# Substitutions in a nanobody designed against a barstar domain

The target was a barstar (barnase inhibitor) domain-containing protein from Sphingomonadaceae.

Target sequence: MQLIELDASGWAKPLDFYLALLPRLGAPEWHGLNLDALYDSLLGDINAVEPPFTVTIANIDNLSAEMADFMARVTTVFADARRDYGVEVTLQLI

Starting nanobody, numbered sequentially along the chain: QVQLQESGGGLVQAGGSLRLSCAASGYTGILDLMAWYRQAPGKEREFVAAISSSGNTLYADSVKGRFTISRDNAKNTVYLQMNSLKPEDTAVYYCAAATDSYNATPQYWGQGTQVTVSS

In silico complex, binder last:
């Protein structure tokens, strides 16, 4: 089980999430900066980090309403990947 | 409507340095994605570096440690400091930007500036 720990301090927009997460997954340089691309890459084997893994994101209490809404969508992406394809990917917001 | 204007390209010897600039106009807010891509003759355009309005950065492996991206949000201007240049860095360098909060795929592109690194 690989653990990826991210710090949401200073995340103002969705791009900040992508720029923090994708390098930690070892994503290819052509990986799209959007949730559809993230979902697809959680299901495939294009990233260097493969399931099982857990992403933990700290300091989410100070996110703007826009970022909180976006993080709820990210949560759904991970849940959908687990539900729809059984991949062992977990997101924890603290 | 957003227009991007690159500057700073030129001819440089291997091991040398260049600093590229790109100013955005036609947008009243702060652009979230600002990025640099490059295209060598006969090759596809490839990612070089990106920076968010919050200052978070991402670099292609081939330039990590040699190039530094930075930005001035008040001017909607992005910079690329290129050090330890190699002949393989020869390309047209394009500035890119996006305004979509949820999909940061580049929407706007500059005309490009040539960087040539001689051996």

Every structure and binding effect described here was predicted by computation, and none was measured.

## S52→I

The substitution S52→I, in CDR2 of the nanobody, gave a far poorer predicted binder than the starting design, its parent. The serine had rested against target L15 and formed a hydrogen bond with target D16. Isoleucine has no hydroxyl to make that bond, and its branched side chain may have crowded the site. The variant could not be placed reliably on the target, and S52 was retained.

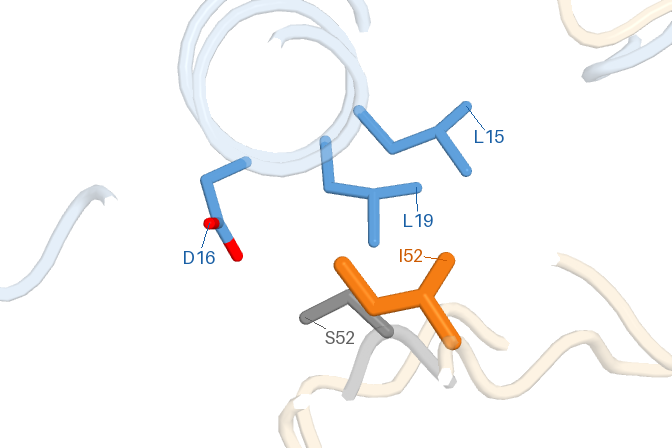
S52→I is shown with the old side chain in gray, the new one in orange, and target L15, D16 and L19 in blue. In every panel, a dashed line is a polar contact in that particular model; the discussion ignores those that don't recur across predictions.

## T99→D

With T99→D in CDR3, the variant ranked worse than the parent. T99 had made no consistent contact with the target, and the variant's binding geometry was uncertain, so the contacts did not explain the result. The added charge may have disturbed the loop itself.

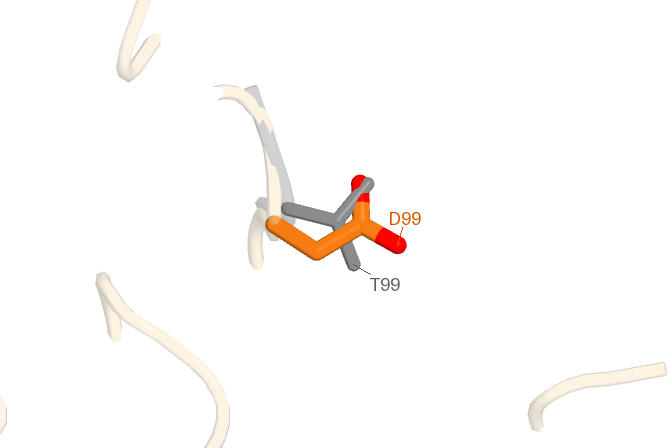
T99→D is shown with no target residue near enough to draw.

## D32→S

The predicted effect of D32→S, in CDR1, was strongly negative. The aspartate had lain against target K13 and L15, whereas the serine variant yielded no dependable complex. A carboxylate near a lysine can provide electrostatic attraction, and the shorter, neutral serine probably gave up both this and some packing.

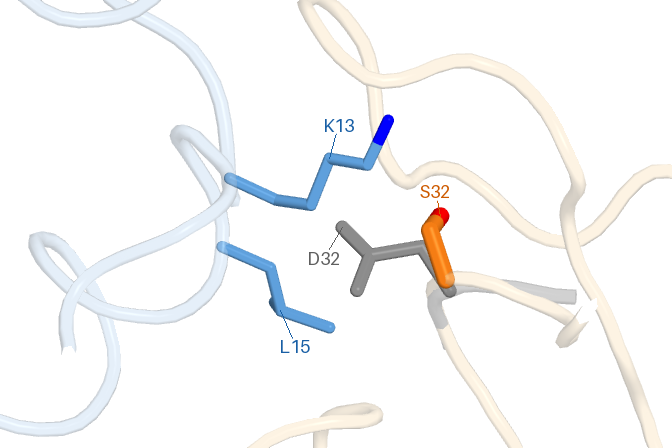
D32→S appears beside target K13 and L15.

## S101→D

S101→D made the nanobody less likely to bind, by the model. This CDR3 serine had only grazed target K13, P14 and L15, and with aspartate no clear binding mode emerged. The nearby lysine was evidently not enough to favor an acid, perhaps because target E66, also in the vicinity, repelled it.

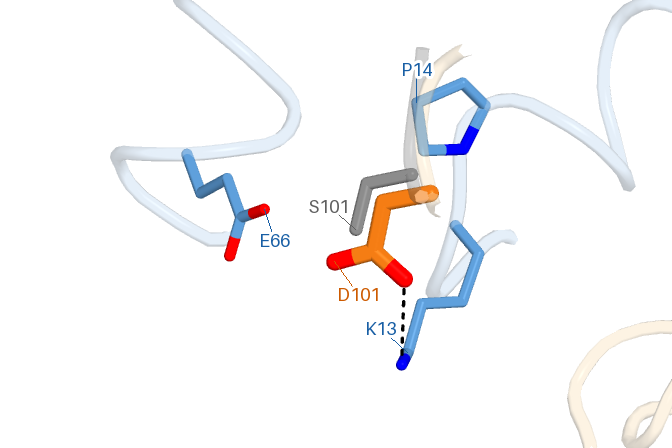
S101→D is drawn with target K13, P14 and E66.

## S52→D

The CDR2 variant S52→D ranked far worse than the parent. It put a carboxylate where serine had touched target L15 and hydrogen-bonded to target D16, and its position on the target was left unresolved. Repulsion from D16 was a plausible contributor. Since isoleucine had also fared badly, the broader inference was that this site needed a small side chain able to donate a hydrogen bond.

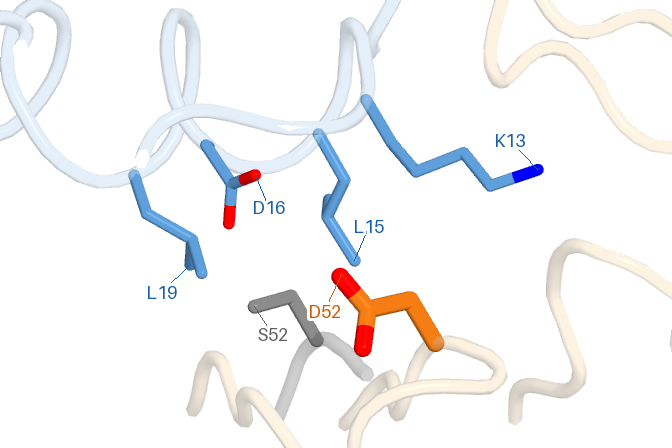
S52→D is shown among target K13, L15, D16 and L19.

## N56→D

Elsewhere in CDR2, N56→D produced a much poorer predicted binder. Asparagine had formed a hydrogen bond with target D16, but no trustworthy contacts could be assigned to the variant. The two side chains are almost the same shape, which pointed to chemistry as the cause: an amide that could donate a hydrogen bond had become a negative charge facing another.

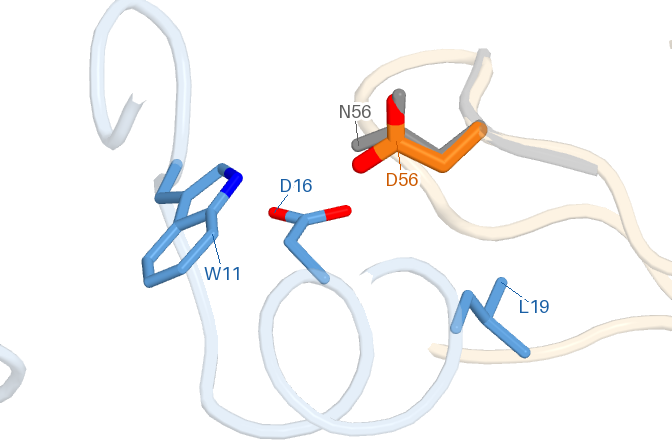
N56→D is superimposed on the parent's pose, with target W11, D16 and L19.

## T57→L

For T57→L, also in CDR2, the predicted effect was negative. Threonine had made only glancing contact with target L19. Although leucine is a natural partner for another leucine, the variant had no well-defined place on the target. So slight an original contact offered little explanation, though the β-branched threonine may have supported the local backbone.

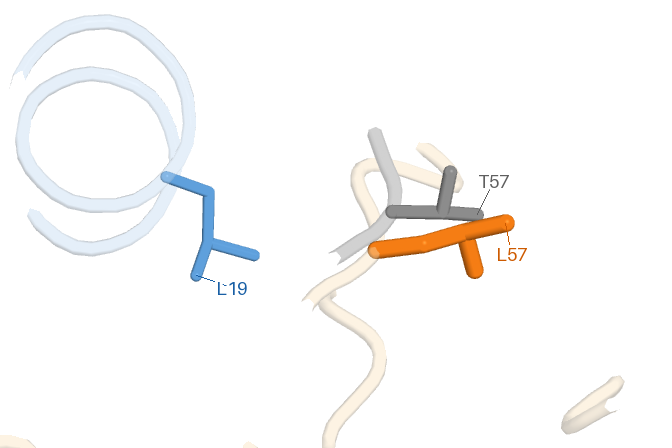
T57→L appears next to target L19.

## Y102→M

The CDR3 substitution Y102→M left the nanobody less likely to bind, by the model. Tyrosine had packed against target P14, F70 and R73, with a hydrogen bond to target D69 and another from its backbone to target Y18. The methionine variant gave no reliable arrangement. Its flexible, nonpolar chain was probably a poor replacement for a flat ring on this largely helical surface.

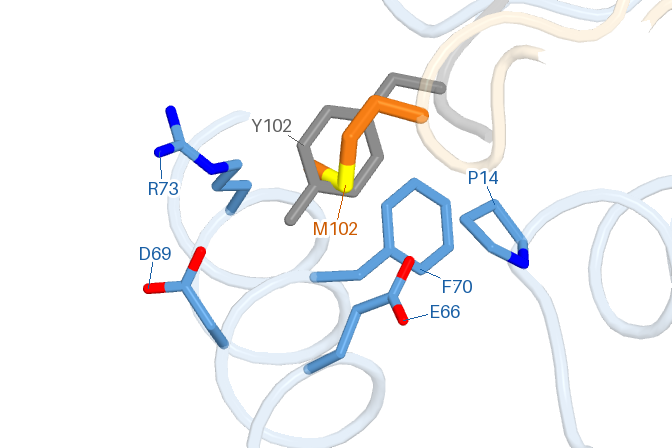
Y102→M is drawn with target P14, E66, D69, F70 and R73.

## I51→Y

The variant carrying I51→Y in CDR2 ranked far worse. I51 had scarcely reached target L15, so lost contact could hardly account for the uncertain complex obtained with tyrosine. This position usually faces into a nanobody's core, where a large ring might displace the loop bearing S52. The starting design remained the parent.

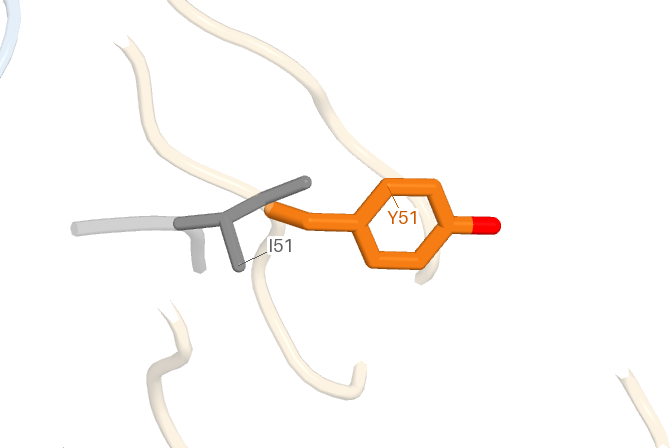
I51→Y is shown without target residues, none being close enough to draw.

## N56→Y

N56→Y gave a better predicted binder than the parent. The asparagine's hydrogen bond to target D16 was replaced by packing of tyrosine against target G10, W11, D16 and L19. The broad ring apparently covered enough surface to outweigh the lost bond, a compensation that aspartate at this CDR2 position could not have offered. This variant became the parent.

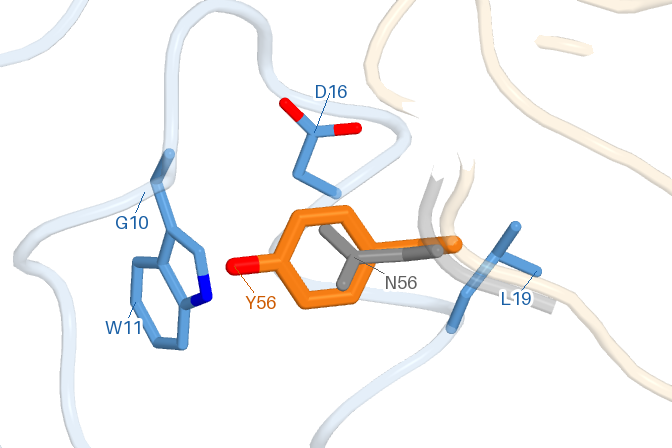
N56→Y is shown with target G10, W11, D16 and L19.

## T105→D

Added to the Y56 parent, T105→D in CDR3 had a positive predicted effect. Threonine had merely brushed target L33 and N34. Aspartate packed against target G32 and L33 and formed hydrogen bonds with the L33 backbone and with N34. A carboxylate is a good acceptor for amide groups, which probably explained its fit to this target loop.

Elsewhere, binder A104 gained contact with target L15, while binder A60 and S101 lost their packing against target E29 and P14, respectively. D105 was carried forward with Y56.

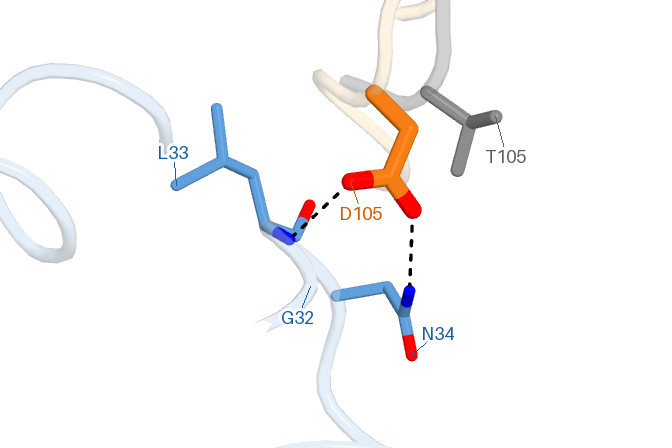
T105→D appears alongside target G32, L33 and N34.

## A104→L

With A104→L in CDR3, the nanobody was far less likely to bind, by the model. Alanine had nestled against target L15, Y18 and L33, and its backbone had hydrogen-bonded to that of target L33. Leucine kept these contacts and also reached target P14. In addition, binder L33 met target L33, and binder D32 was no longer close to the like charge of target D16.

However, binder Y102 lost its packing against target P14 and its backbone hydrogen bond to target Y18. The larger side chain seemed to have won its contacts by displacing a neighbor, and A104 was kept.

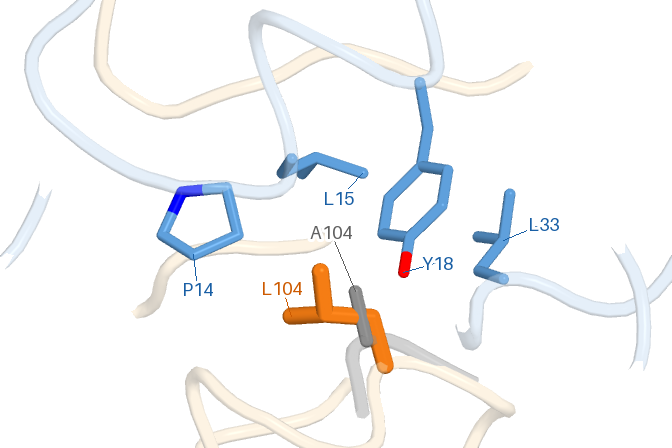
A104→L is drawn among target P14, L15, Y18 and L33.

## I51→F

I51→F had a strongly negative predicted effect. In the parent, this CDR2 isoleucine had only skimmed target L15 and L19, and with phenylalanine the binding mode was unclear. Tyrosine had behaved similarly, suggesting that the difficulty lay in aromatic bulk within the nanobody, with or without a hydroxyl.

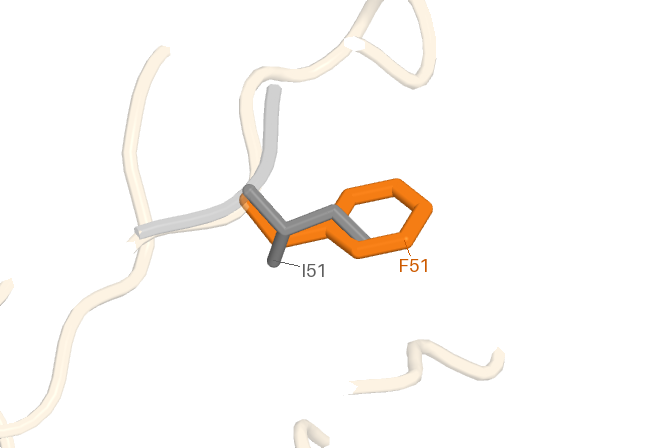
I51→F is overlaid on the parent's pose, with no target residue near enough to draw.

## N103→L

The CDR3 variant N103→L was a far poorer predicted binder. Asparagine had rested against target N34, whereas the leucine variant could not be positioned with confidence. Leucine is similar in size but nonpolar, so it may have suited that polar neighbor badly. Asparagine also adopts turn conformations that are costly for most residues, and it might have helped to shape the loop.

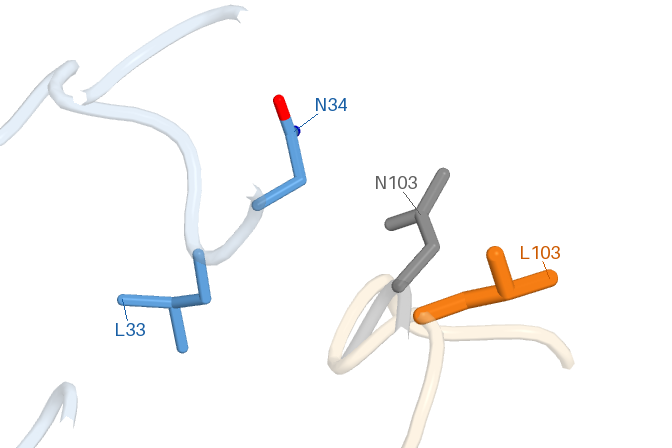
N103→L is shown beside target L33 and N34.

## S101→W

With S101→W in CDR3, the variant ranked about level with the parent. Serine had made marginal contact with target P14, while tryptophan spread across target K13, P14, E66 and M67. Its neighbor, binder Y102, gained a hydrogen bond to target R73 but lost its packing against P14. Gains and costs may have cancelled, as the wider contact brought no clear advantage. The parent kept S101.

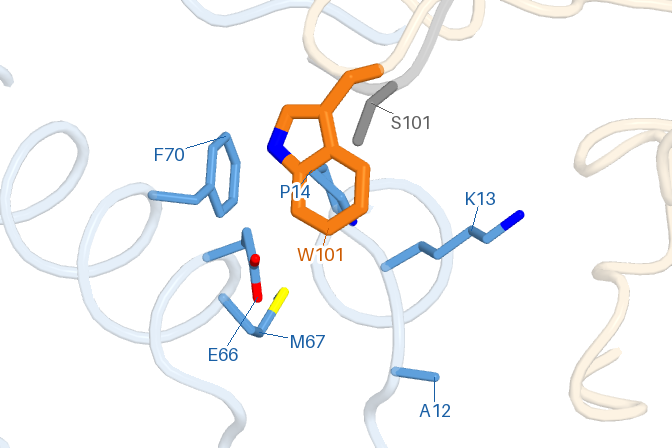
S101→W is drawn with target A12, K13, P14, E66, M67 and F70.

## Y102→W

Y102→W made the nanobody more likely to bind, by the model. Tryptophan preserved the backbone hydrogen bond to target Y18 and the packing against target F70 and R73. It gave up contact with target P14, and it lay against target D69 where tyrosine had formed a hydrogen bond. The larger ring probably covered this face of the helix well enough to repay those losses. W102 joined Y56 and D105 in the parent.

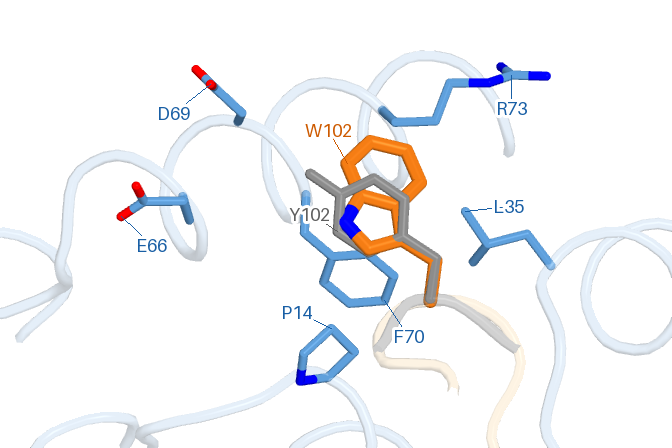
Y102→W appears with target P14, L35, E66, D69, F70 and R73.

## D32→W

In CDR1, D32→W ranked far worse than this parent. Aspartate had contacted target K13 and L15 while lying near the like charge of target D16. Tryptophan removed the binder's charge there, yet no credible complex resulted. Since both a smaller and a larger neutral residue had done badly, aspartate's fit beside K13 seemed to matter more than any repulsion from D16.

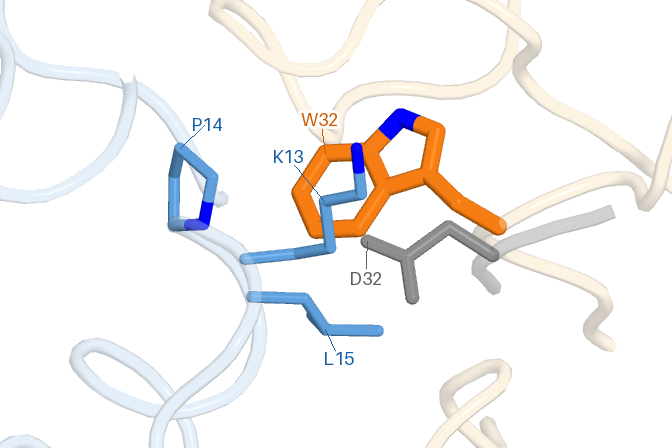
D32→W is shown next to target K13, P14 and L15.

## W102→F

The predicted effect of W102→F in CDR3 was negative. Phenylalanine held on to target F70 and R73, kept the backbone hydrogen bond to target Y18 and regained target P14, but it lost contact with target D69. Both tyrosine and tryptophan had engaged D69, which suggested a benefit from an aromatic side chain extending that far. W102 stayed in place.

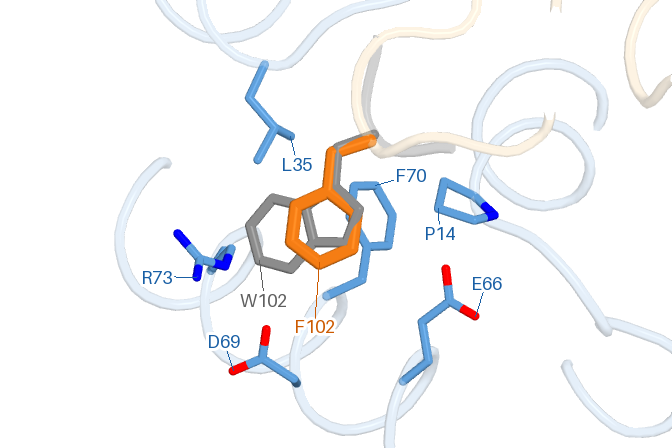
W102→F is drawn among target P14, L35, E66, D69, F70 and R73.

## N103→W

N103→W yielded a much poorer predicted binder. The parent's CDR3 asparagine had lain against target N34, but the variant's placement was too uncertain to interpret. As with leucine, a hydrophobic replacement may have mismatched the polar surface or altered the turn between binder W102 and A104. The substitution was not adopted.

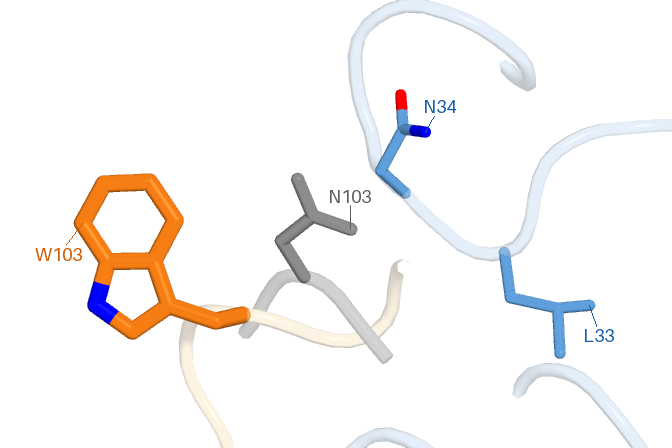
N103→W appears beside target L33 and N34.

## The design with N56→Y, Y102→W and T105→D

The best design overall carried N56→Y, Y102→W and T105→D. It ranked far better than the starting nanobody, and its interface was predicted with confidence.

Final sequence: QVQLQESGGGLVQAGGSLRLSCAASGYTGILDLMAWYRQAPGKEREFVAAISSSGYTLYADSVKGRFTISRDNAKNTVYLQMNSLKPEDTAVYYCAAATDSWNADPQYWGQGTQVTVSS

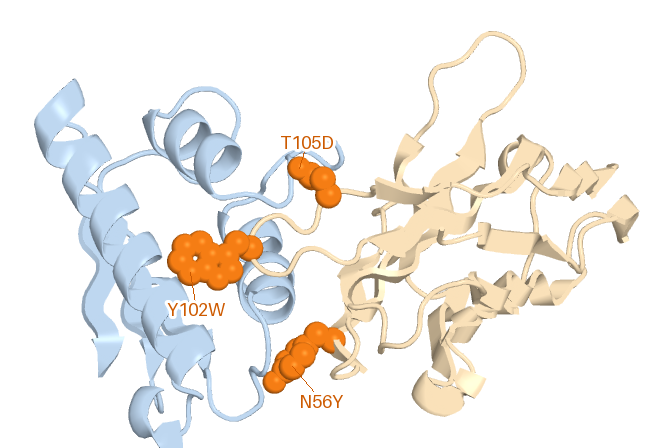
The whole final complex is shown with the target in pale blue, the binder in pale orange, and side chains that differ from the start as orange spheres.

Around target L15 and D16, the predictions favored a small hydrogen-bond donor at binder position 52, an aspartate at 32 beside target K13, and a tyrosine at 56 spanning target G10, W11, D16 and L19. Binder S54 also hydrogen-bonded to D16, and binder L33, F47, L58 and D61 made further contacts, but these positions were never varied.

In CDR3, the predictions favored a large aromatic ring at 102 against target D69, F70 and R73, with tryptophan the best of those tried. Along the target loop from G32 to N34, they preferred asparagine at binder position 103, a small alanine at 104 and a hydrogen-bond-accepting aspartate at 105.

They disfavored acids at binder positions 52 and 56, facing target D16, as well as added bulk at 52 and 104 and hydrophobic replacements at 103. Positions with little target contact were not necessarily free to change: aromatic rings at 51, leucine at 57 and aspartate at 99 or 101 all gave poorer predicted binders.